Researcher: Which surface of the bacillithiol system redox-active protein YtxJ, from Balneolaceae, does this nanobody cover?

The target sequence is: MGFFEGVKGMFSQSGADKAEEWQILEGKDSVDKLLSRSESTPQLIYKHSDRCSVCIFAKSNLEQQAGDISEATDMNFVDVISSRDVSNYIADKLNVRHESPQAILLNEGEVVWHASHGSVKAEPLMEVLRKN

The starting nanobody is: QVQLVESGGGMVQPGGSLRLSCAASGFTFSDYWMSWVRRAPGKGPEWVSVINQDGSTISYADSVEGRFTISRDNAKNTLYLQMNSLKPEDTALYYCAREQLDNEDEPPYWGQGTQVTVSS

Predicted complex (target, then binder):
Amino acid sequence: MGFFEGVKGMFSQSGADKAEEWQILEGKDSVDKLLSRSESTPQLIYKHSDRCSVCIFAKSNLEQQAGDISEATDMNFVDVISSRDVSNYIADKLNVRHESPQAILLNEGEVVWHASHGSVKAEPLMEVLRKN
Amino acid sequence: QVQLVESGGGMVQPGGSLRLSCAASGFTFSDYWMSWVRRAPGKGPEWVSVINQDGSTISYADSVEGRFTISRDNAKNTLYLQMNSLKPEDTALYYCAREQLDNEDEPPYWGQGTQVTVSS
């Protein structure tokens, strides 16, 4: 009998074990401020749900490189369950369809890269950051 | 009602191969992204691979890429994982998971798992 029948509890905790480098986006005003900051400093937006196994991998993969990533861009975290309005606002403002997990990189006010699902990985993100 | 039943695990020597199967019932299998996730003793879950509804989008964890192949047969409601060149660090309980990626209101559903043990 499976010990992890309904491992729902393992993946239902939001925000518990985030790396220090993440800035948590709450409220639509934080998105507007992020867009302004992107004019001078690159901004990574990461949309996450604790209710998806692909998201757990994506978060872990990015966090293993968080030191290097944070030196090249600000790192912004969206919990799509508790802040769905923020997530939807980002999709509308940036014209990038909502997906989860999703990473979006802004440079000089423009989306320069985005990835979703299994494509959310630190290596391709770092490649883009080195070229910008 | 939703059921995911994994099978095909077992004990193999390093370098060996196994093929895992996951039989799905109680839902429209072809509507969902499916994943393999594994859990080694004393460790948290590690995502292994994901496949979309028609198999056109597939991704792997770096640790298994080139050795593992995910596939699905929507006519048989079955998900597969072909595991080649197995290493001792692949030892884990392997779960198949039904994902709800872009609609986060529903939790993923997971089977009971099948044990894979790689040892000499």

Modeller: It covers the target's R51 to F57 stretch, nearby loops bearing H98 and H117, and a greasy N-terminal segment. The nanobody's CDR3 lies across target R51 to V54, while its framework meets target F4, M10 and F57. Numbering runs sequentially along each chain, without an antibody scheme. Every structure and outcome here is a computer prediction, not a measurement.

Researcher: What comes of the CDR3 swaps E106→A and P107→E?

Modeller: Predicted binding is improved, and both carry forward in the incumbent, the best design so far. Position 106 still only grazes target R51, while 107 trades a faint touch on R51 for one on target M1. Binder S59 and Y60 lose their contacts with target G118 and K121. These contacts don't explain the gain, and neither swap can be credited alone.

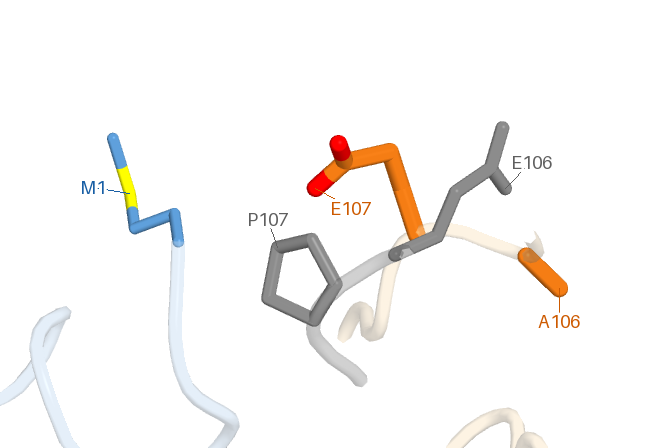
E106→A and P107→E near target M1, with the old binder overlaid on the new pose, old side chains gray, new ones orange and target residues blue. Here and below, any dashes link polar atoms that lie close in one sampled model; a bond that most other predictions lack is treated as absent in the text.

Researcher: And P108→F, further along CDR3?

Modeller: Computed binding goes down. The proline rests against target R51, and phenylalanine also reaches target F11 and S53. However, binder W47 leaves S53, and binder E104 loses a backbone hydrogen bond to R51. The larger ring may gain its contacts by displacing its neighbours.

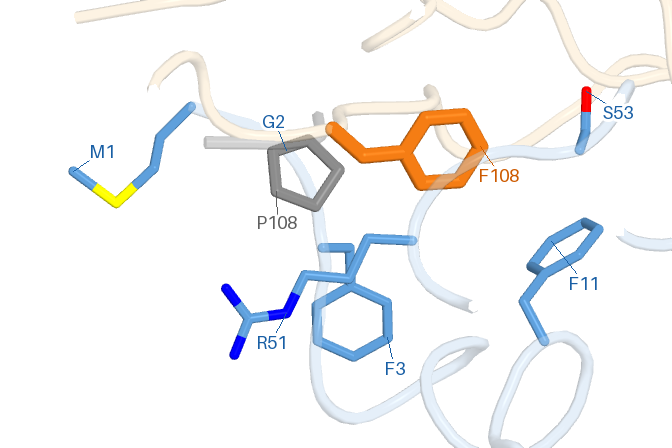
P108→F among target F3, F11, R51 and S53.

Researcher: What about E104→D with P108→D?

Modeller: Predicted binding is greatly reduced, and the nanobody can no longer be placed reliably. In the incumbent, E104 touches target V80 and hydrogen-bonds to target H98 and R51. A shorter acid might not reach H98, and losing the proline could loosen CDR3, but the effects can't be separated.

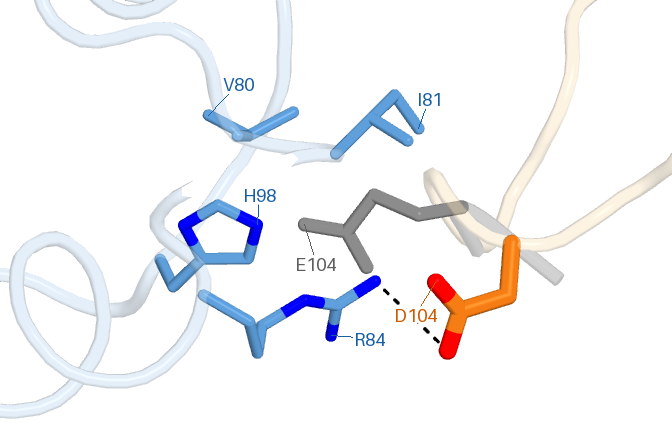
E104→D with target V80, I81, R84 and H98.

Researcher: Suppose P108→D comes with E99→P, also in CDR3.

Modeller: That pair is predicted to be strongly deleterious, leaving no dependable structure. Binder E99 normally lies against target C52 and hydrogen-bonds to both the backbone and side chain of target S53. Proline's ring cannot make those bonds, though either swap could be responsible.

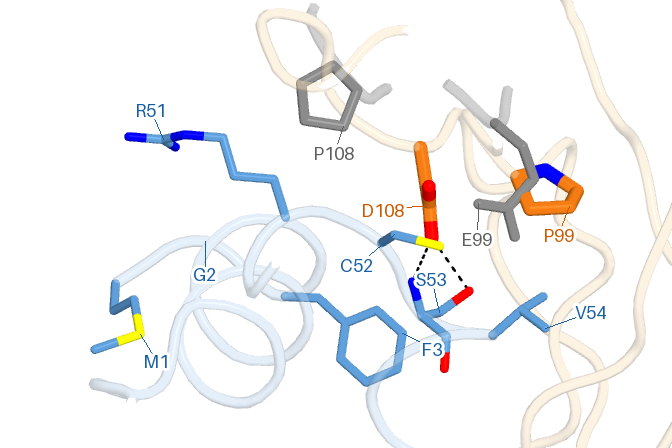
E99→P and P108→D near target R51, C52, S53 and V54.

Researcher: How do S35→R in CDR1 and A97→F in CDR3 fare?

Modeller: Computed binding goes down steeply, and the docking becomes uncertain. Binder S35 only brushes target S53 and V54, and A97 has no consistent partner. Both are small, so there may simply be no room for one or both bulky replacements.

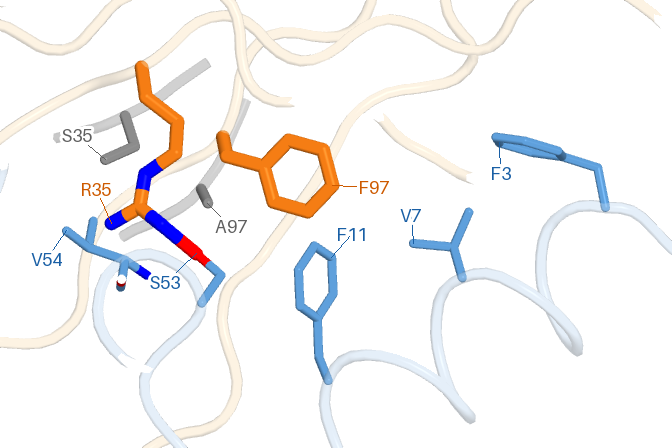
S35→R and A97→F with target F3, V7, F11, S53 and V54.

Researcher: What do D105→G and P108→G do to CDR3?

Modeller: They leave predicted binding much reduced, with no trustworthy placement. The swaps remove the acid that forms a salt bridge with target R84 and the ring that meets target R51. Glycines also make a loop more flexible, which may add to the cost.

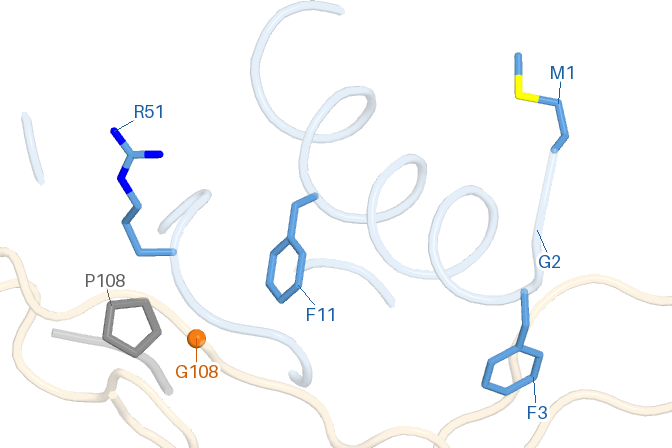
P108→G beside target F3, F11 and R51.

Researcher: What about the binder's E99→L alone?

Modeller: Computed binding goes down sharply, and no clear complex emerges. Leucine keeps much of glutamate's bulk, but its side chain cannot hydrogen-bond to target S53. As a lone swap, it suggests that this spot needs polar partners and that filling the space is not enough.

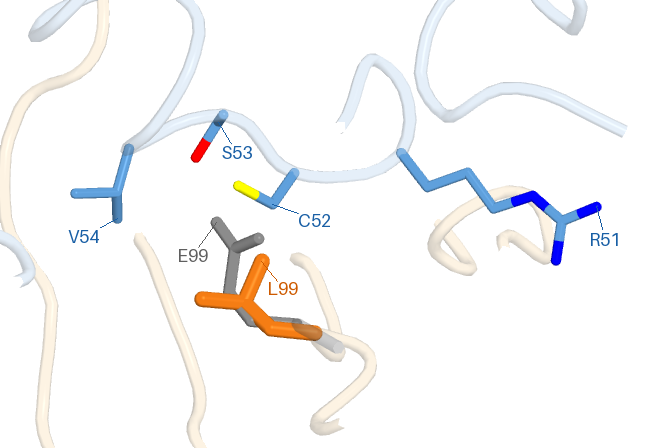
E99→L overlaid on the earlier pose, with target R51 to V54.

Researcher: And L101→G in CDR3?

Modeller: It is predicted to be deleterious. Leucine nestles against target C52, V54 and H117, whereas glycine holds no lasting contact. Binder W47 also parts from target S53, and binder D102 from target E99. New contacts from binder E104 and D105 apparently don't make up for the lost hydrophobic packing.

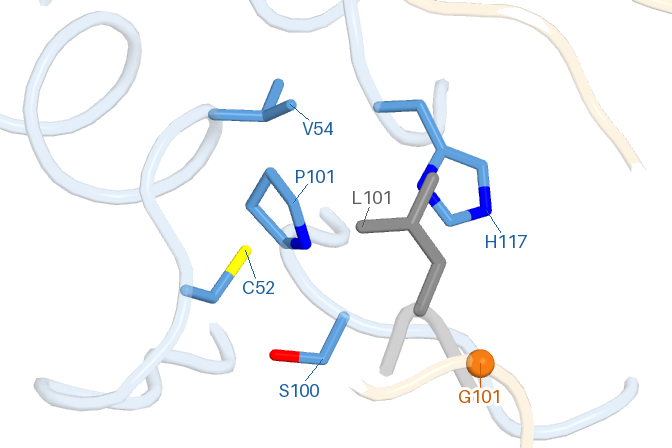
L101→G facing target C52, V54, P101 and H117.

Researcher: How does the design with Q100→E and P108→N compare?

Modeller: Predicted binding is reduced. Asparagine stays against target R51 and adds a hydrogen bond to its backbone, but glutamate loses the contact that binder Q100 has with that arginine. Elsewhere, binder S59 gains target G118 and W47 loses target S53. Neither swap is isolated, but an acid placed near an arginine evidently need not pair with it.

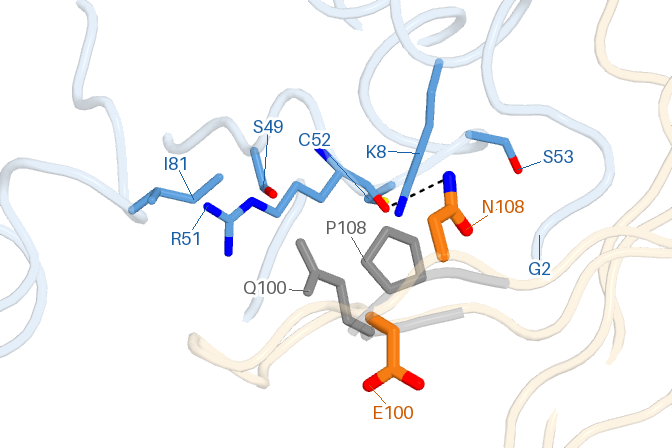
Q100→E and P108→N around target S49, R51, S53 and I81.

Researcher: Take W33→K in CDR1 together with E99→F.

Modeller: Computed binding goes far down, with the nanobody's position unresolved. The design gives up both the tryptophan lying against target H117 and the carboxylate bonded to target S53. The second loss might suffice, judging by E99→L, so this says little about W33 itself.

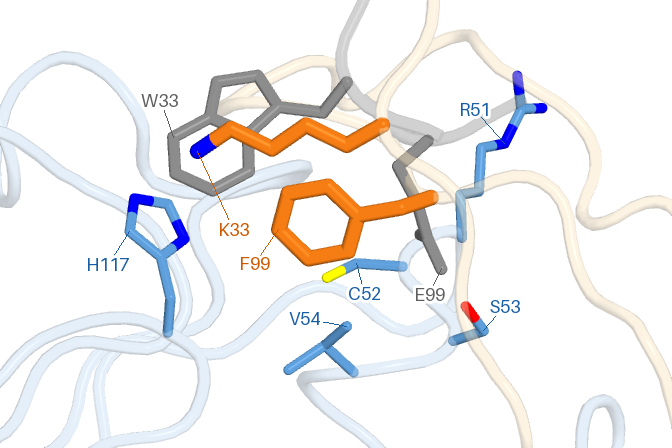
W33→K and E99→F with target C52, S53, V54 and H117.

Researcher: What does the binder's Q100→S do?

Modeller: It is predicted to be neutral, so the incumbent keeps glutamine. Serine replaces packing against target R51 with a hydrogen bond to its backbone, and a few hydrophobic contacts shift around target M10 and F11. It looks like a roughly even trade.

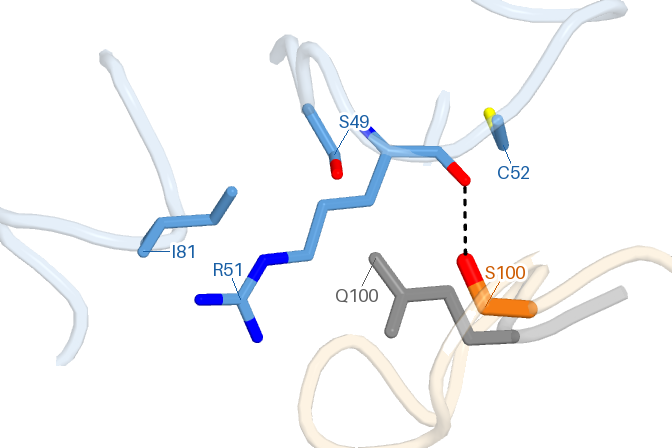
Q100→S next to target S49, R51, C52 and I81.

Researcher: And E99→Y in the binder?

Modeller: Predicted binding is severely reduced, without a credible bound arrangement. Tyrosine can hydrogen-bond, but its hydroxyl sits at the end of a large, rigid ring. It probably cannot reproduce the carboxylate's hold on target S53.

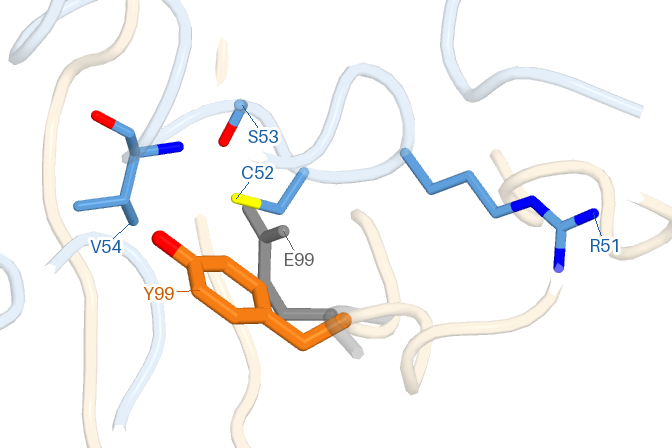
E99→Y superimposed on the earlier pose, beside target R51 to V54.

Researcher: What happens with D102→F and E107→I in CDR3?

Modeller: Together they are predicted to be highly deleterious, and the pose is unsettled. Binder D102 hydrogen-bonds to target H117 and the backbone of target S100, despite sitting near the like charge of target E99. Phenylalanine removes that repulsion but also the polar side chain. Since E107 only skims target M1, position 102 is the likelier cause, though that is unproven.

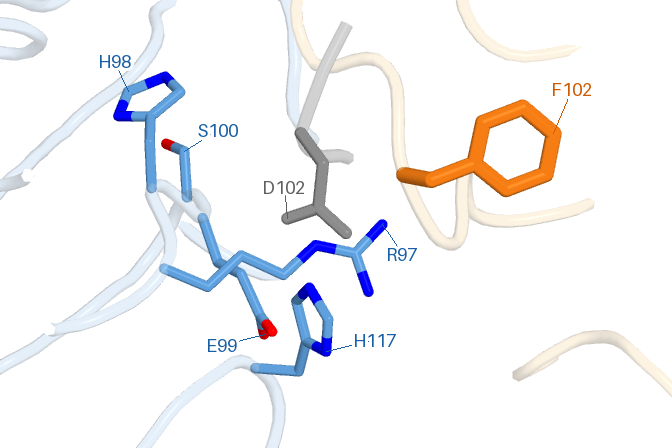
D102→F among target H98, E99, S100 and H117.

Researcher: How about A106→G?

Modeller: Computed binding goes down a long way, and no reliable pose remains. The alanine hardly meets target R51, so contacts don't account for this. Both glutamate and alanine allow a docked loop here, so perhaps glycine's backbone freedom unsettles CDR3.

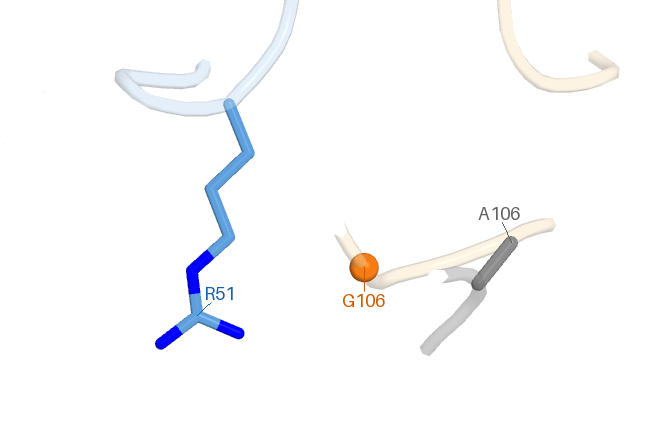
A106→G near target R51.

Researcher: And A97→G paired with D102→W?

Modeller: Predicted binding is heavily reduced, with no convincing complex. Binder A97 has no stable target contact to lose, while tryptophan puts a large ring where aspartate bonds to target S100 and H117. That may disrupt a polar fit, although glycine at the base of CDR3 could contribute too.

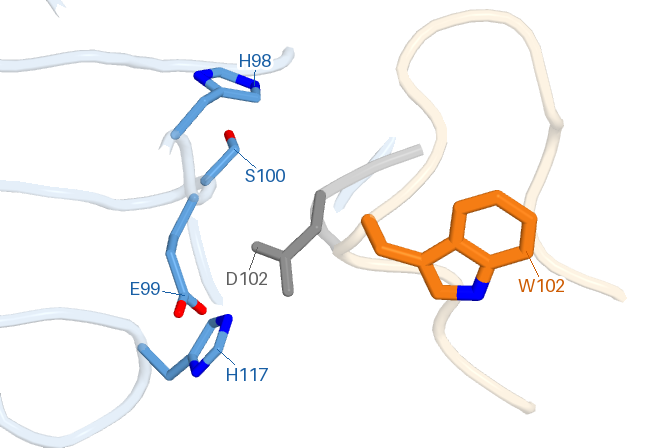
D102→W with target H98, E99, S100 and H117.

Researcher: What about the binder's E99→D?

Modeller: Computed binding goes up substantially, and this design becomes the incumbent. Aspartate keeps the contact with target C52 and the hydrogen bonds to target S53, and now also sits snugly against that serine. Binder S35 gains a hydrogen bond to S53, L101 reaches target P101, and D102 pairs backbone to backbone with target S100, though binder P45 loses target F11. The same charge on a side chain one carbon shorter plausibly draws the surrounding loops closer.

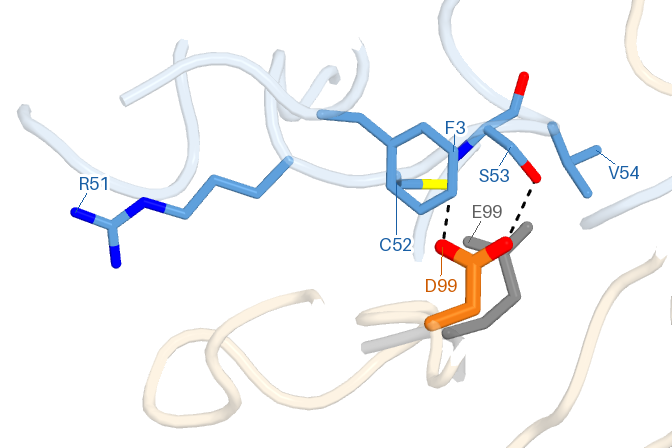
E99→D with target F3, R51, C52, S53 and V54.

Researcher: From there, what do D99→M and Q100→D give?

Modeller: They are predicted to be strongly deleterious, and the placement becomes doubtful. Methionine lacks the carboxylate that holds target S53, in line with the other non-acidic replacements at 99. The second swap may also matter, since the incumbent's Q100 hydrogen-bonds to target S49 and leans on target R51.

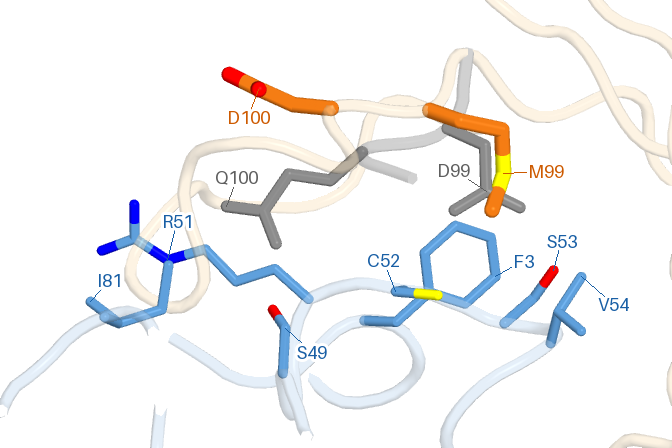
D99→M and Q100→D overlaid on the earlier pose, near target S49, R51 and S53.

Researcher: And L101→G combined with P108→D?

Modeller: Predicted binding is drastically reduced, leaving no well-defined pose. The design loses the leucine touching target C52, V54, P101 and H117, and the proline touching target F3 and R51. L101→G alone costs less, hinting that the aspartate adds harm, but that comparison involves a different incumbent.

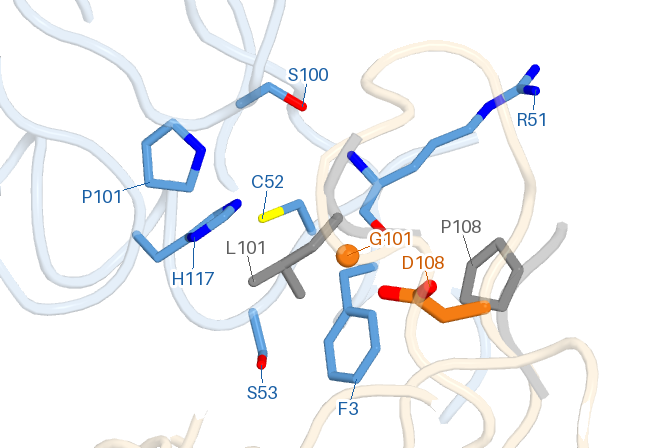
L101→G and P108→D laid over the earlier pose, with target F3, R51, C52, P101 and H117.

Researcher: Which design is best overall?

Modeller: The one carrying E99→D, E106→A and P107→E. Its predicted binding is greatly improved over the start, with moderate confidence in the modelled interface.

Its sequence is: QVQLVESGGGMVQPGGSLRLSCAASGFTFSDYWMSWVRRAPGKGPEWVSVINQDGSTISYADSVEGRFTISRDNAKNTLYLQMNSLKPEDTALYYCARDQLDNEDAEPYWGQGTQVTVSS

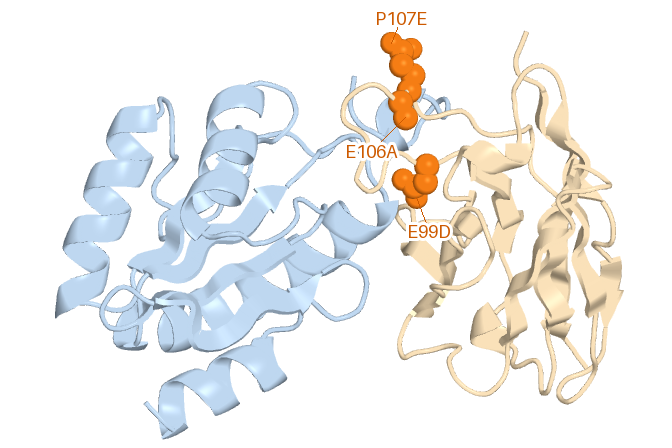
The whole final complex, with the target pale blue, the binder pale orange and the side chains from E99→D, E106→A and P107→E as orange spheres.

Researcher: So what does this target want from a binder?

Modeller: Above all, the predictions favor a short acid at binder position 99 to hydrogen-bond with target S53. Aspartate beats glutamate, and leucine and tyrosine fall far behind. They also favor a hydrophobic side chain such as leucine at 101, against target C52, V54 and H117.

Around that core, binder D102, E104 and D105 make polar contacts with target S100 and H117, H98, and R84 respectively. They seem worth keeping, though the evidence comes only from paired swaps. Binder W33 covers target H117 and D62 pairs with target K121, while framework residues V37, P45, W47 and W110 meet the target's hydrophobic N-terminal segment or its V54 and F57. Those framework roles rest on modelled contacts alone.

Binder position 100 accepts glutamine or serine, and no design replacing P108 matches its incumbent. The predictions argue against glycine at 101 or 106 and phenylalanine at 108 and, less directly, against aromatic rings at 102 or combined bulk at 35 and 97.